# Editing a minibinder against Zwei Ig domain protein zig-8-like

The target was Zwei Ig domain protein zig-8-like, from Neoptera.

Target sequence: MQESKEFPTSRAYTTLTDEPKFAEPIPNVTVALGRDAALPCVVENLGEYKVAWIHIDRQMILTIHRHVITKVQRFSVSHDSQKTWLLHVSGVQQEDRGYYMCQVNTNPMINQVGYLQVV

Starting binder sequence: VEEEEEEEEEEEEEDEEDKEELREFRKIGRGYGSRDTKLLQYAAMKYILARFYRLLKKLEEDDDDDDDDDDKKELIEFIEEWLKPLEKQIKRQQ

The two are predicted to dock like this:
């Protein structure tokens, strides 16, 4: 007799098909002091992997998946169907300028970097 | 507990290793804008590793009465899943 049911139940197979990959680079974002900014990280095929945002210049882990780690309340994170991960920075301050990393915990890890300019 | 006093010393004044590491990380970040993206990412990975371990230790050490939140449990799990590939990749990098 053949192997069990459909080979993959589509869900299980989805987790086996492709590794996550970034669909687009993170754009450089420019924002006026005190205004709100968002940095998008667009990930395809995220599956069970998780996304983190890191402020490289301040050496701060900002978020791990849906959890906001930083105590700085101006930061938050949202996503659209686990694809577009938006890091929100409200009331941007000068110290928020710099490089931000979006990292996905694949093996090996993938990451990309965007820049937030404050004017 | 006793280990919390160790934390007191790490970043405050005497921790020369952390100060130098922080200084190097800032230098790399300021050099970003050319082909230094790989160095920046590598330095960030090493720093993130250290921060993940500290965060995990604090989360597990927090034995307070309100620590049965599903969010805390989930976060611990995410960090542990992160540590494995992160350590492996850092070890492989040149």
């Amino acid at each position: 007799m053949q192997e069990s049911k459909e080979f993959p139940t589509s869900r299980a197979y989805t987790t086996l098909t492709d590794e996550p990959k970034f669909a687009e680079p993170i754009p450089n974002v420019t924002v006026a002091l005190g205004r709100d900014a968002a940095l998008p990280c667009v990930v395809e095929n995220l599956g069970e992997y998780k996304v983190a945002w890191i402020h490289i210049d301040r050496q701060m882990i900002l978020t791990i998946h849906r959890h906001v780690i930083t105590k700085v309340q101006r930061f938050s994170v949202s996503h659209d169907s686990q694809k577009t991960w938006l890091l929100h920075v409200s009331g941007v301050q000068q110290e928020d300028r710099g490089y931000y990393m979006c990292q996905v915990n694949t093996n090996p890890m993938i990451n990309q970097v965007g820049y937030l300019q404050v004017v | 507990v006793e280990e919390e006093e160790e934390e007191e010393e790490e970043e405050e004044e005497e921790d020369e290793e952390d100060k130098e590491e922080l200084r190097e990380f800032r230098k790399i970040g300021r050099g970003y804008g050319s082909r230094d993206t790989k160095l920046l990412q590598y330095a960030a990975m090493k720093y993130i590793l250290a921060r993940f371990y500290r965060l995990l230790k604090k989360l597990e050490e927090d034995d307070d009465d309100d620590d049965d939140d599903d969010d805390k449990k989930e976060l611990i799990e995410f960090i542990e899943e992160w540590l494995k590939p992160l350590e492996k990749q850092i070890k492989r990098q040149q």

All structures and binding outcomes described here were computed, not measured.

## Variant 1

Three binder edits came together: F to H at position 52, F to E at position 78 and E to D at position 81. F52, in helix 2, had packed against target I61 and I64. In helix 3, F78 had contacted target K50, I64, H65 and H67, while E81 only grazed K50 and N105.

Predicted binding was far weaker than for the starting design, which remained the current lead. No reliable complex emerged, plausibly because target I64 lost hydrophobic cover, though no edit was isolated.

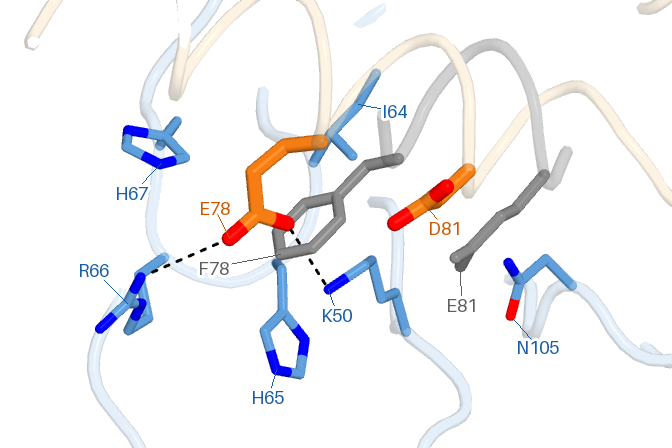
F to E at position 78 and E to D at position 81 near target K50, I64 and N105, with old side chains gray, new ones orange and target residues blue. In every panel, a dashed line is a polar contact in that particular model; the description keeps to bonds found in a majority of the models.

## Variant 2

The edits were Q to D at position 41, E to L at position 74 and E to K at position 81. Binder Q41 had touched target M101 and N111, E74 had salt-bridged target R66 and hydrogen-bonded to H67, and E81 lay near target K50.

This variant greatly underperformed in silico and could not be placed with confidence. Removing acidic side chains beside basic target residues probably contributed.

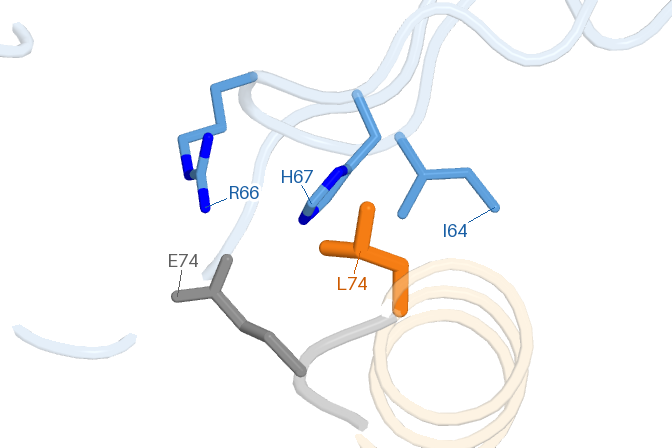
E to L at position 74, laid onto the earlier design's pose, near target I64, R66 and H67.

## Variant 3

L to Q at position 86 changed a helix 3 residue that had rested on target M109.

The edit was expected to reduce affinity sharply, and the binding mode became uncertain. A polar amide was probably a poor substitute for leucine against the nonpolar methionine.

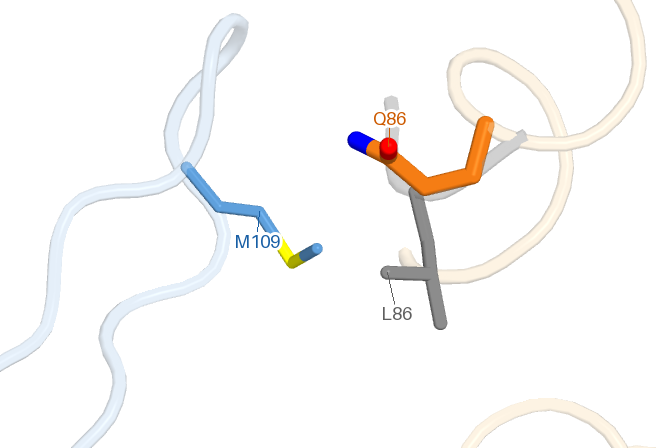
L to Q at position 86 beside target M109.

## Variant 4

L to V at position 55 shortened a helix 2 side chain that had contacted target I69.

Predicted binding was about the same, and the edit was not kept. Valine still reached I69, although binder A44 lost contact with target M101. A smaller hydrophobic residue apparently sufficed here.

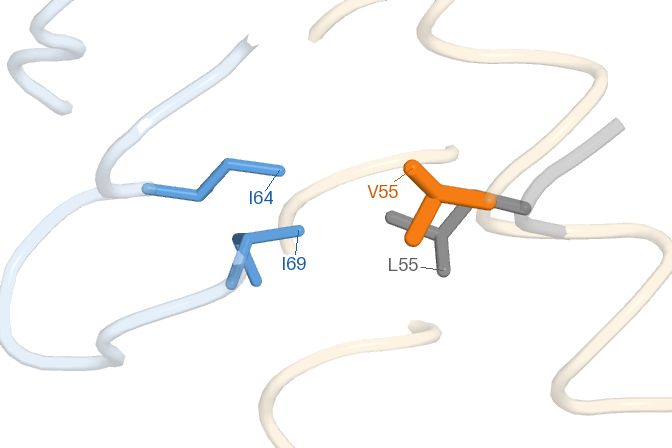
L to V at position 55 near target I64 and I69.

## Variant 5

This variant combined G to M at position 33, L to E at position 40 and L to F at position 86. Binder G33, in a loop, had no steady partner. L40 had packed against target I56 and Y99, and L86 against target M109.

The predicted effect was strongly negative, leaving no trustworthy pose. A charge on a hydrophobic patch, a ring crowding M109 or the loss of glycine's flexibility could each have contributed.

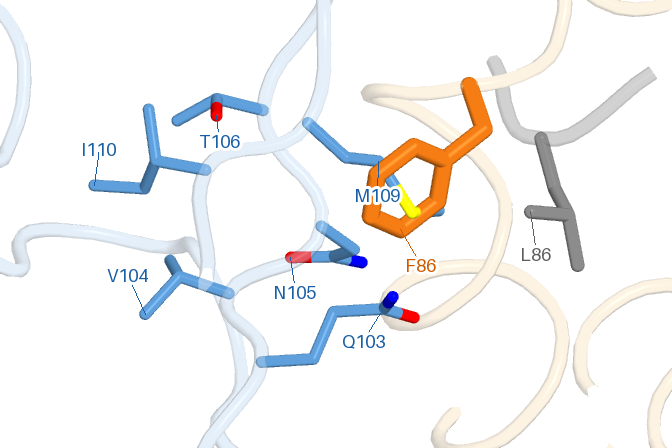
L to F at position 86, laid onto the earlier design's pose, near target Q103, N105 and M109.

## Variant 6

L to F at position 75 enlarged a helix 3 residue nestled among target I64, H67 and I69.

The variant was predicted to bind far worse, with no dependable placement on the target. The space that accommodated leucine was probably too tight for a rigid ring.

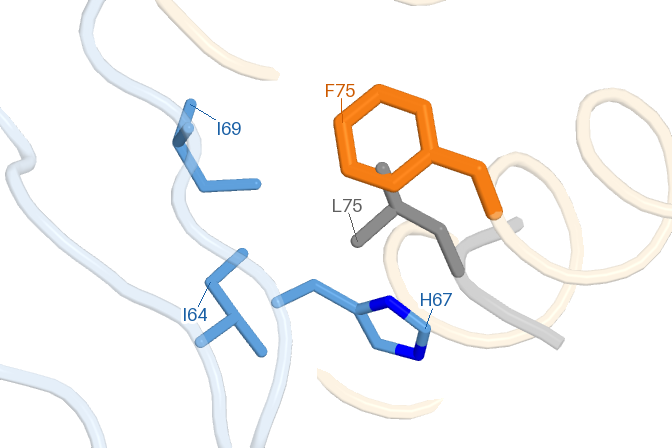
L to F at position 75 among target I64, H67 and I69.

## Variant 7

E to R at position 74 reversed the charge of the binder residue paired with target R66 and H67.

Predicted binding was much weaker, and no convincing complex formed. Arginine would be expected to repel R66 and could not replace the carboxylate as a hydrogen-bond acceptor.

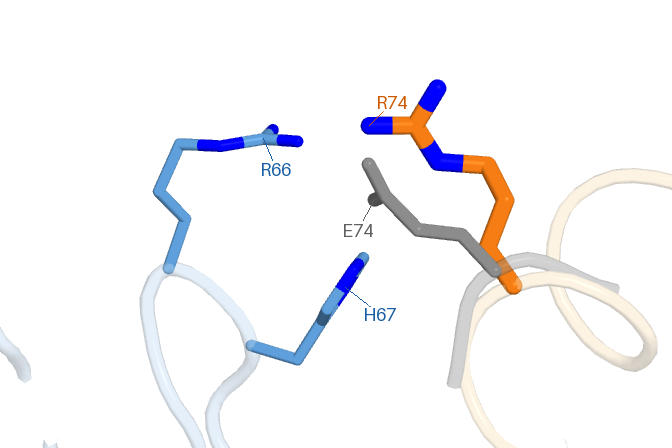
E to R at position 74 beside target R66 and H67.

## Variant 8

Q to E at position 89 altered a helix 3 residue that had touched target P108 and M109 and hydrogen-bonded to the M109 backbone.

The variant outperformed the starting design in silico and became the current lead. E89 retained only the packing against M109. Binder A44 shifted from target M101 to I56, binder I48 gained target I61, and binder P85 lost target N107. These contacts did not clearly explain the gain.

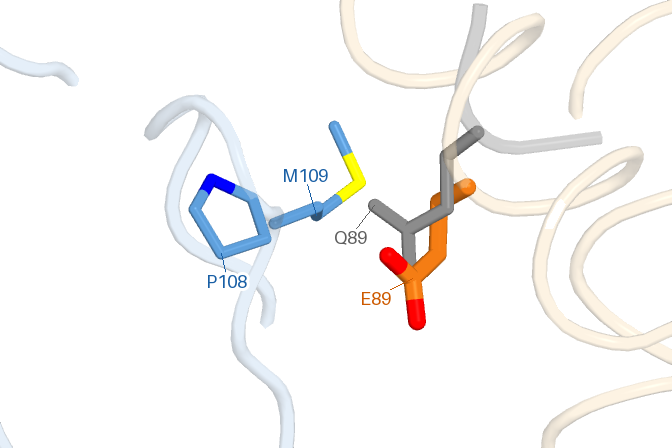
Q to E at position 89 beside target P108 and M109.

## Variant 9

E to D at position 12 shortened a helix 1 residue with no lasting target contact.

The predicted effect was roughly neutral, so the current lead stayed. Aspartate also found no partner, which probably explained why the edit mattered little.

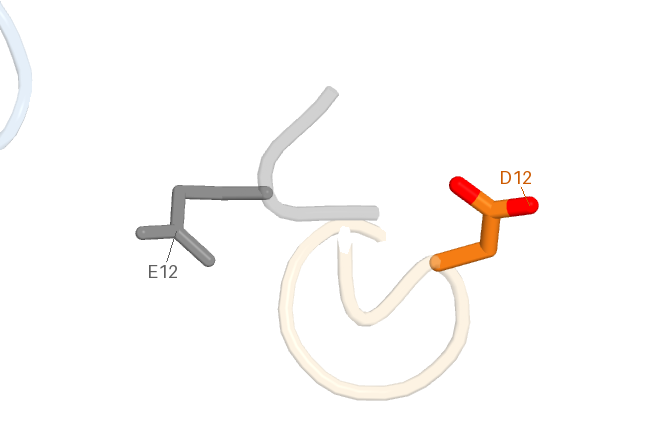
E to D at position 12, with the old binder laid onto the new pose and no target residue close enough to draw.

## Variant 10

The edits were E to M at position 12, A to L at position 44 and L to F at position 75. Binder E12 had no regular partner, A44 had touched target I56, and L75 had contacted target I64, H67 and I69.

The variant underperformed the current lead by a wide margin in silico, and its pose was unresolved. Phenylalanine at position 75 had been damaging alone and may have been enough here.

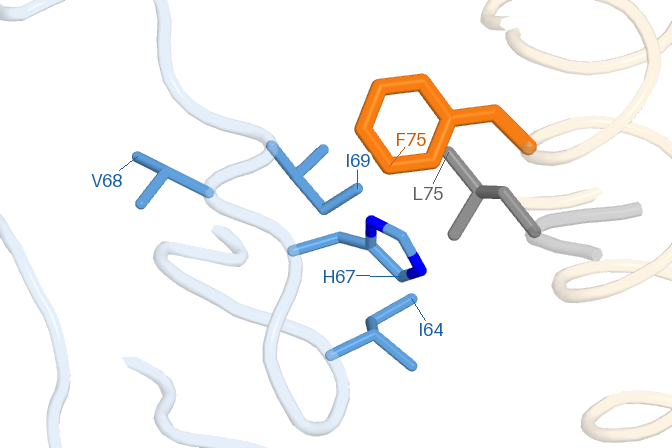
L to F at position 75 near target I64, H67, V68 and I69.

## Variant 11

This variant combined D to F at position 18, F to Y at position 78 and W to F at position 82. Binder D18, in helix 1, had no steady contact, while F78 lay against target K50, I64, H65 and H67. W82 had covered target K50, V51, A52, I64, Q103 and N105, hydrogen-bonding to Q103.

Predicted binding was stronger, and all three edits were carried forward. F18 reached target Q59, Y78 kept its predecessor's partners, and F82 held most of the tryptophan's site without I64 or the hydrogen bond. Binder R26 and E81 gained salt bridges to target D57 and K50, respectively, while some packing on target I56 and I61 disappeared. Recruiting more of helix 1 while keeping helix 3's aromatic rings may have helped, but no edit could be credited alone.

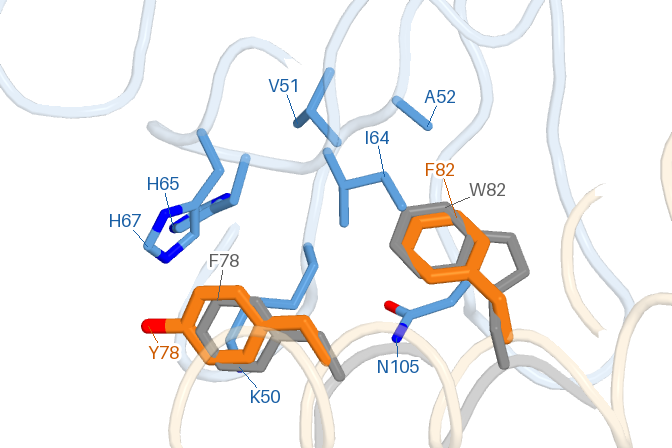
W to F at position 82 and F to Y at position 78 near target K50, I64, H67 and N105.

## Variant 12

The edits were D to E at position 15, Q to V at position 41 and P to A at position 85. Binder D15 had no consistent partner, Q41 now touched target M101 and V113, and P85 touched target N105 and M109.

Together they were expected to enhance affinity, and this variant became the current lead. E15 salt-bridged target R58, V41 packed against target M101 and N111, and A85 kept target N105. Binder E89 hydrogen-bonded to the target M109 backbone, and binder R92 met target P108. Glutamate's longer reach, valine's nonpolar surface and a proline-free stretch of helix were all plausible contributors.

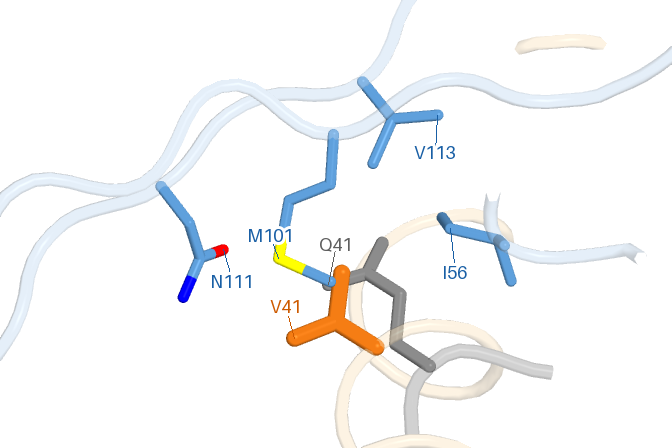
Q to V at position 41 near target M101, N111 and V113.

## Variant 13

E to M at position 74 put an uncharged side chain in place of the partner of target R66 and H67.

The predicted effect was large and negative. M74 made no stable contact, binder D71 lost its salt bridge to R66, and binder E15 lost packing against target R58. With arginine also unfavorable alone, and leucine in combination, this position appeared to need its carboxylate.

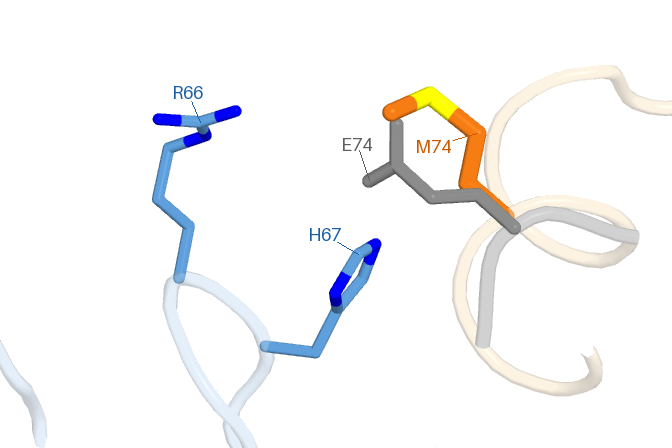
E to M at position 74 beside target R66 and H67.

## Variant 14

This variant combined Y to S at position 32, L to V at position 40 and F to L at position 82. Binder Y32, in a loop, had no steady contact in the current lead. L40 had touched target I56 and Y99, and F82 target K50, V51, A52, I64, Q103 and N105.

It was predicted to bind worse and was not kept. V40 retained its partners, but L82 reached only target Q103 and M109. Binder Y78 lost target H65 and H67, and binder E81 lost its bridge to target K50, despite new contacts elsewhere with target I54, Q59 and Y99. Leucine probably filled the broad site less well than a ring, though that edit was not isolated.

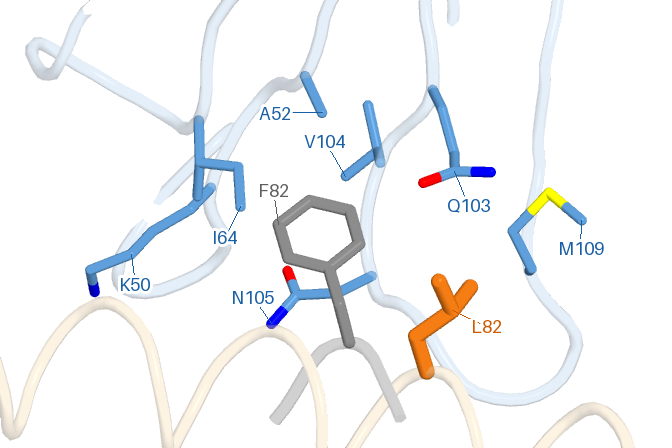
F to L at position 82 near target K50, A52, Q103 and M109.

## Variant 15

The edits were T to Y at position 37, D to E at position 71 and F to E at position 82. Binder T37 had touched target V113, D71 had salt-bridged target R66 and contacted H67, and F82 had occupied the site around target A52 and I64.

A steep loss of affinity was predicted, with no credible bound arrangement. Burying a charge in the aromatic site was one likely cause, although either enlarged residue could also have interfered.

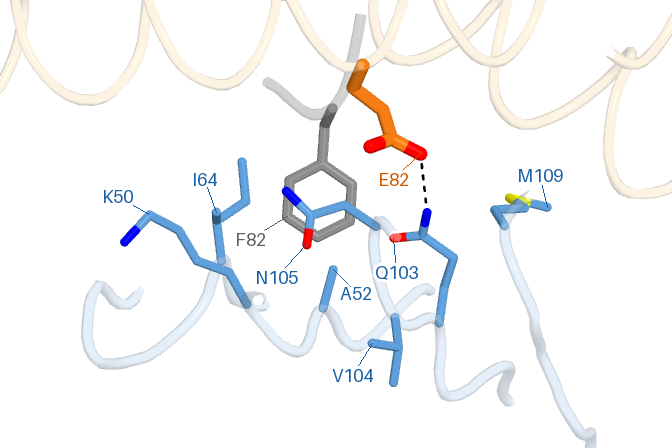
F to E at position 82 near target K50, A52, I64 and Q103.

## Variant 16

Y to F at position 32 removed the hydroxyl from a binder loop residue lacking a steady partner.

The variant roughly matched the current lead in silico and was not adopted. F32 touched target Y99, but this added contact apparently contributed little.

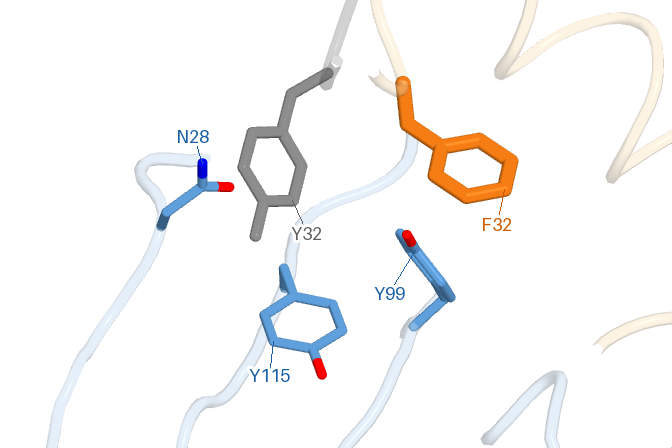
Y to F at position 32 near target N28, Y99 and Y115.

## Variant 17

The edits were L to W at position 40, R to F at position 51 and D to S at position 71. Binder L40 had contacted target I56 and Y99. R51 had lain against target Q59 and I61, hydrogen-bonding to the Q59 backbone, and D71 had engaged target R66 and H67.

Predicted binding was far weaker, and the binder could not be reliably positioned. Tryptophan's bulk or the removal of polar interactions may have been responsible.

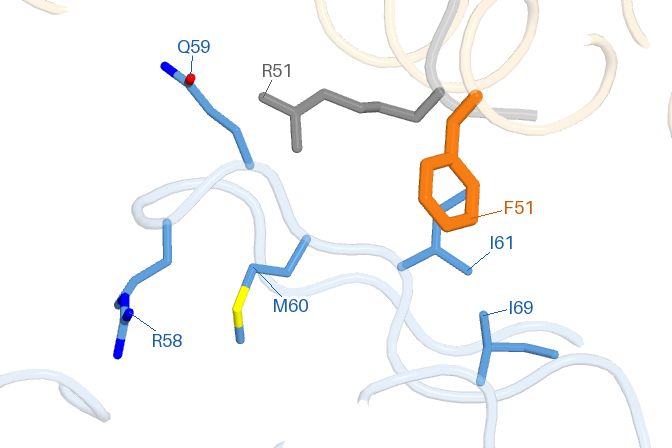
R to F at position 51 near target Q59, I61 and I69.

## What this target wants from a binder

Variant 12 was the best design and was predicted to bind far better than the start. It carried the edits of variants 8, 11 and 12.

Final binder sequence: VEEEEEEEEEEEEEEEEFKEELREFRKIGRGYGSRDTKLLVYAAMKYILARFYRLLKKLEEDDDDDDDDDDKKELIEYIEEFLKALEKEIKRQQ

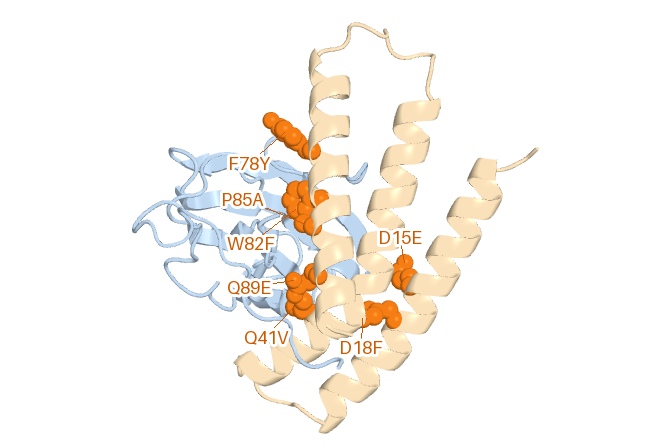
The final complex, with the target pale blue, the binder pale orange and side chains that differ from the start as orange spheres.

The predictions favored a closely fitted helix 3: aromatic residues at binder positions 78 and 82 around target K50 and I64, leucine at 75 among target I64, H67 and I69, and leucine at 86 against target M109. In helix 2, binder L40, V41, I48, F52 and L55 supplied hydrophobic packing, with valine tolerated at 55.

They also favored acidic residues facing the target's basic ones, most clearly binder E74 at target R66. Binder D71, E15 and E81 paired with target R66, R58 and K50, respectively, but were never edited alone. Glutamate was also preferred to glutamine at 89.

The clearest edits to avoid were removal of the acid at 74, phenylalanine at 75 and glutamine at 86. Combined edits argued more tentatively against losing the rings at 52, 78 and 82, or placing charge or great bulk at 40.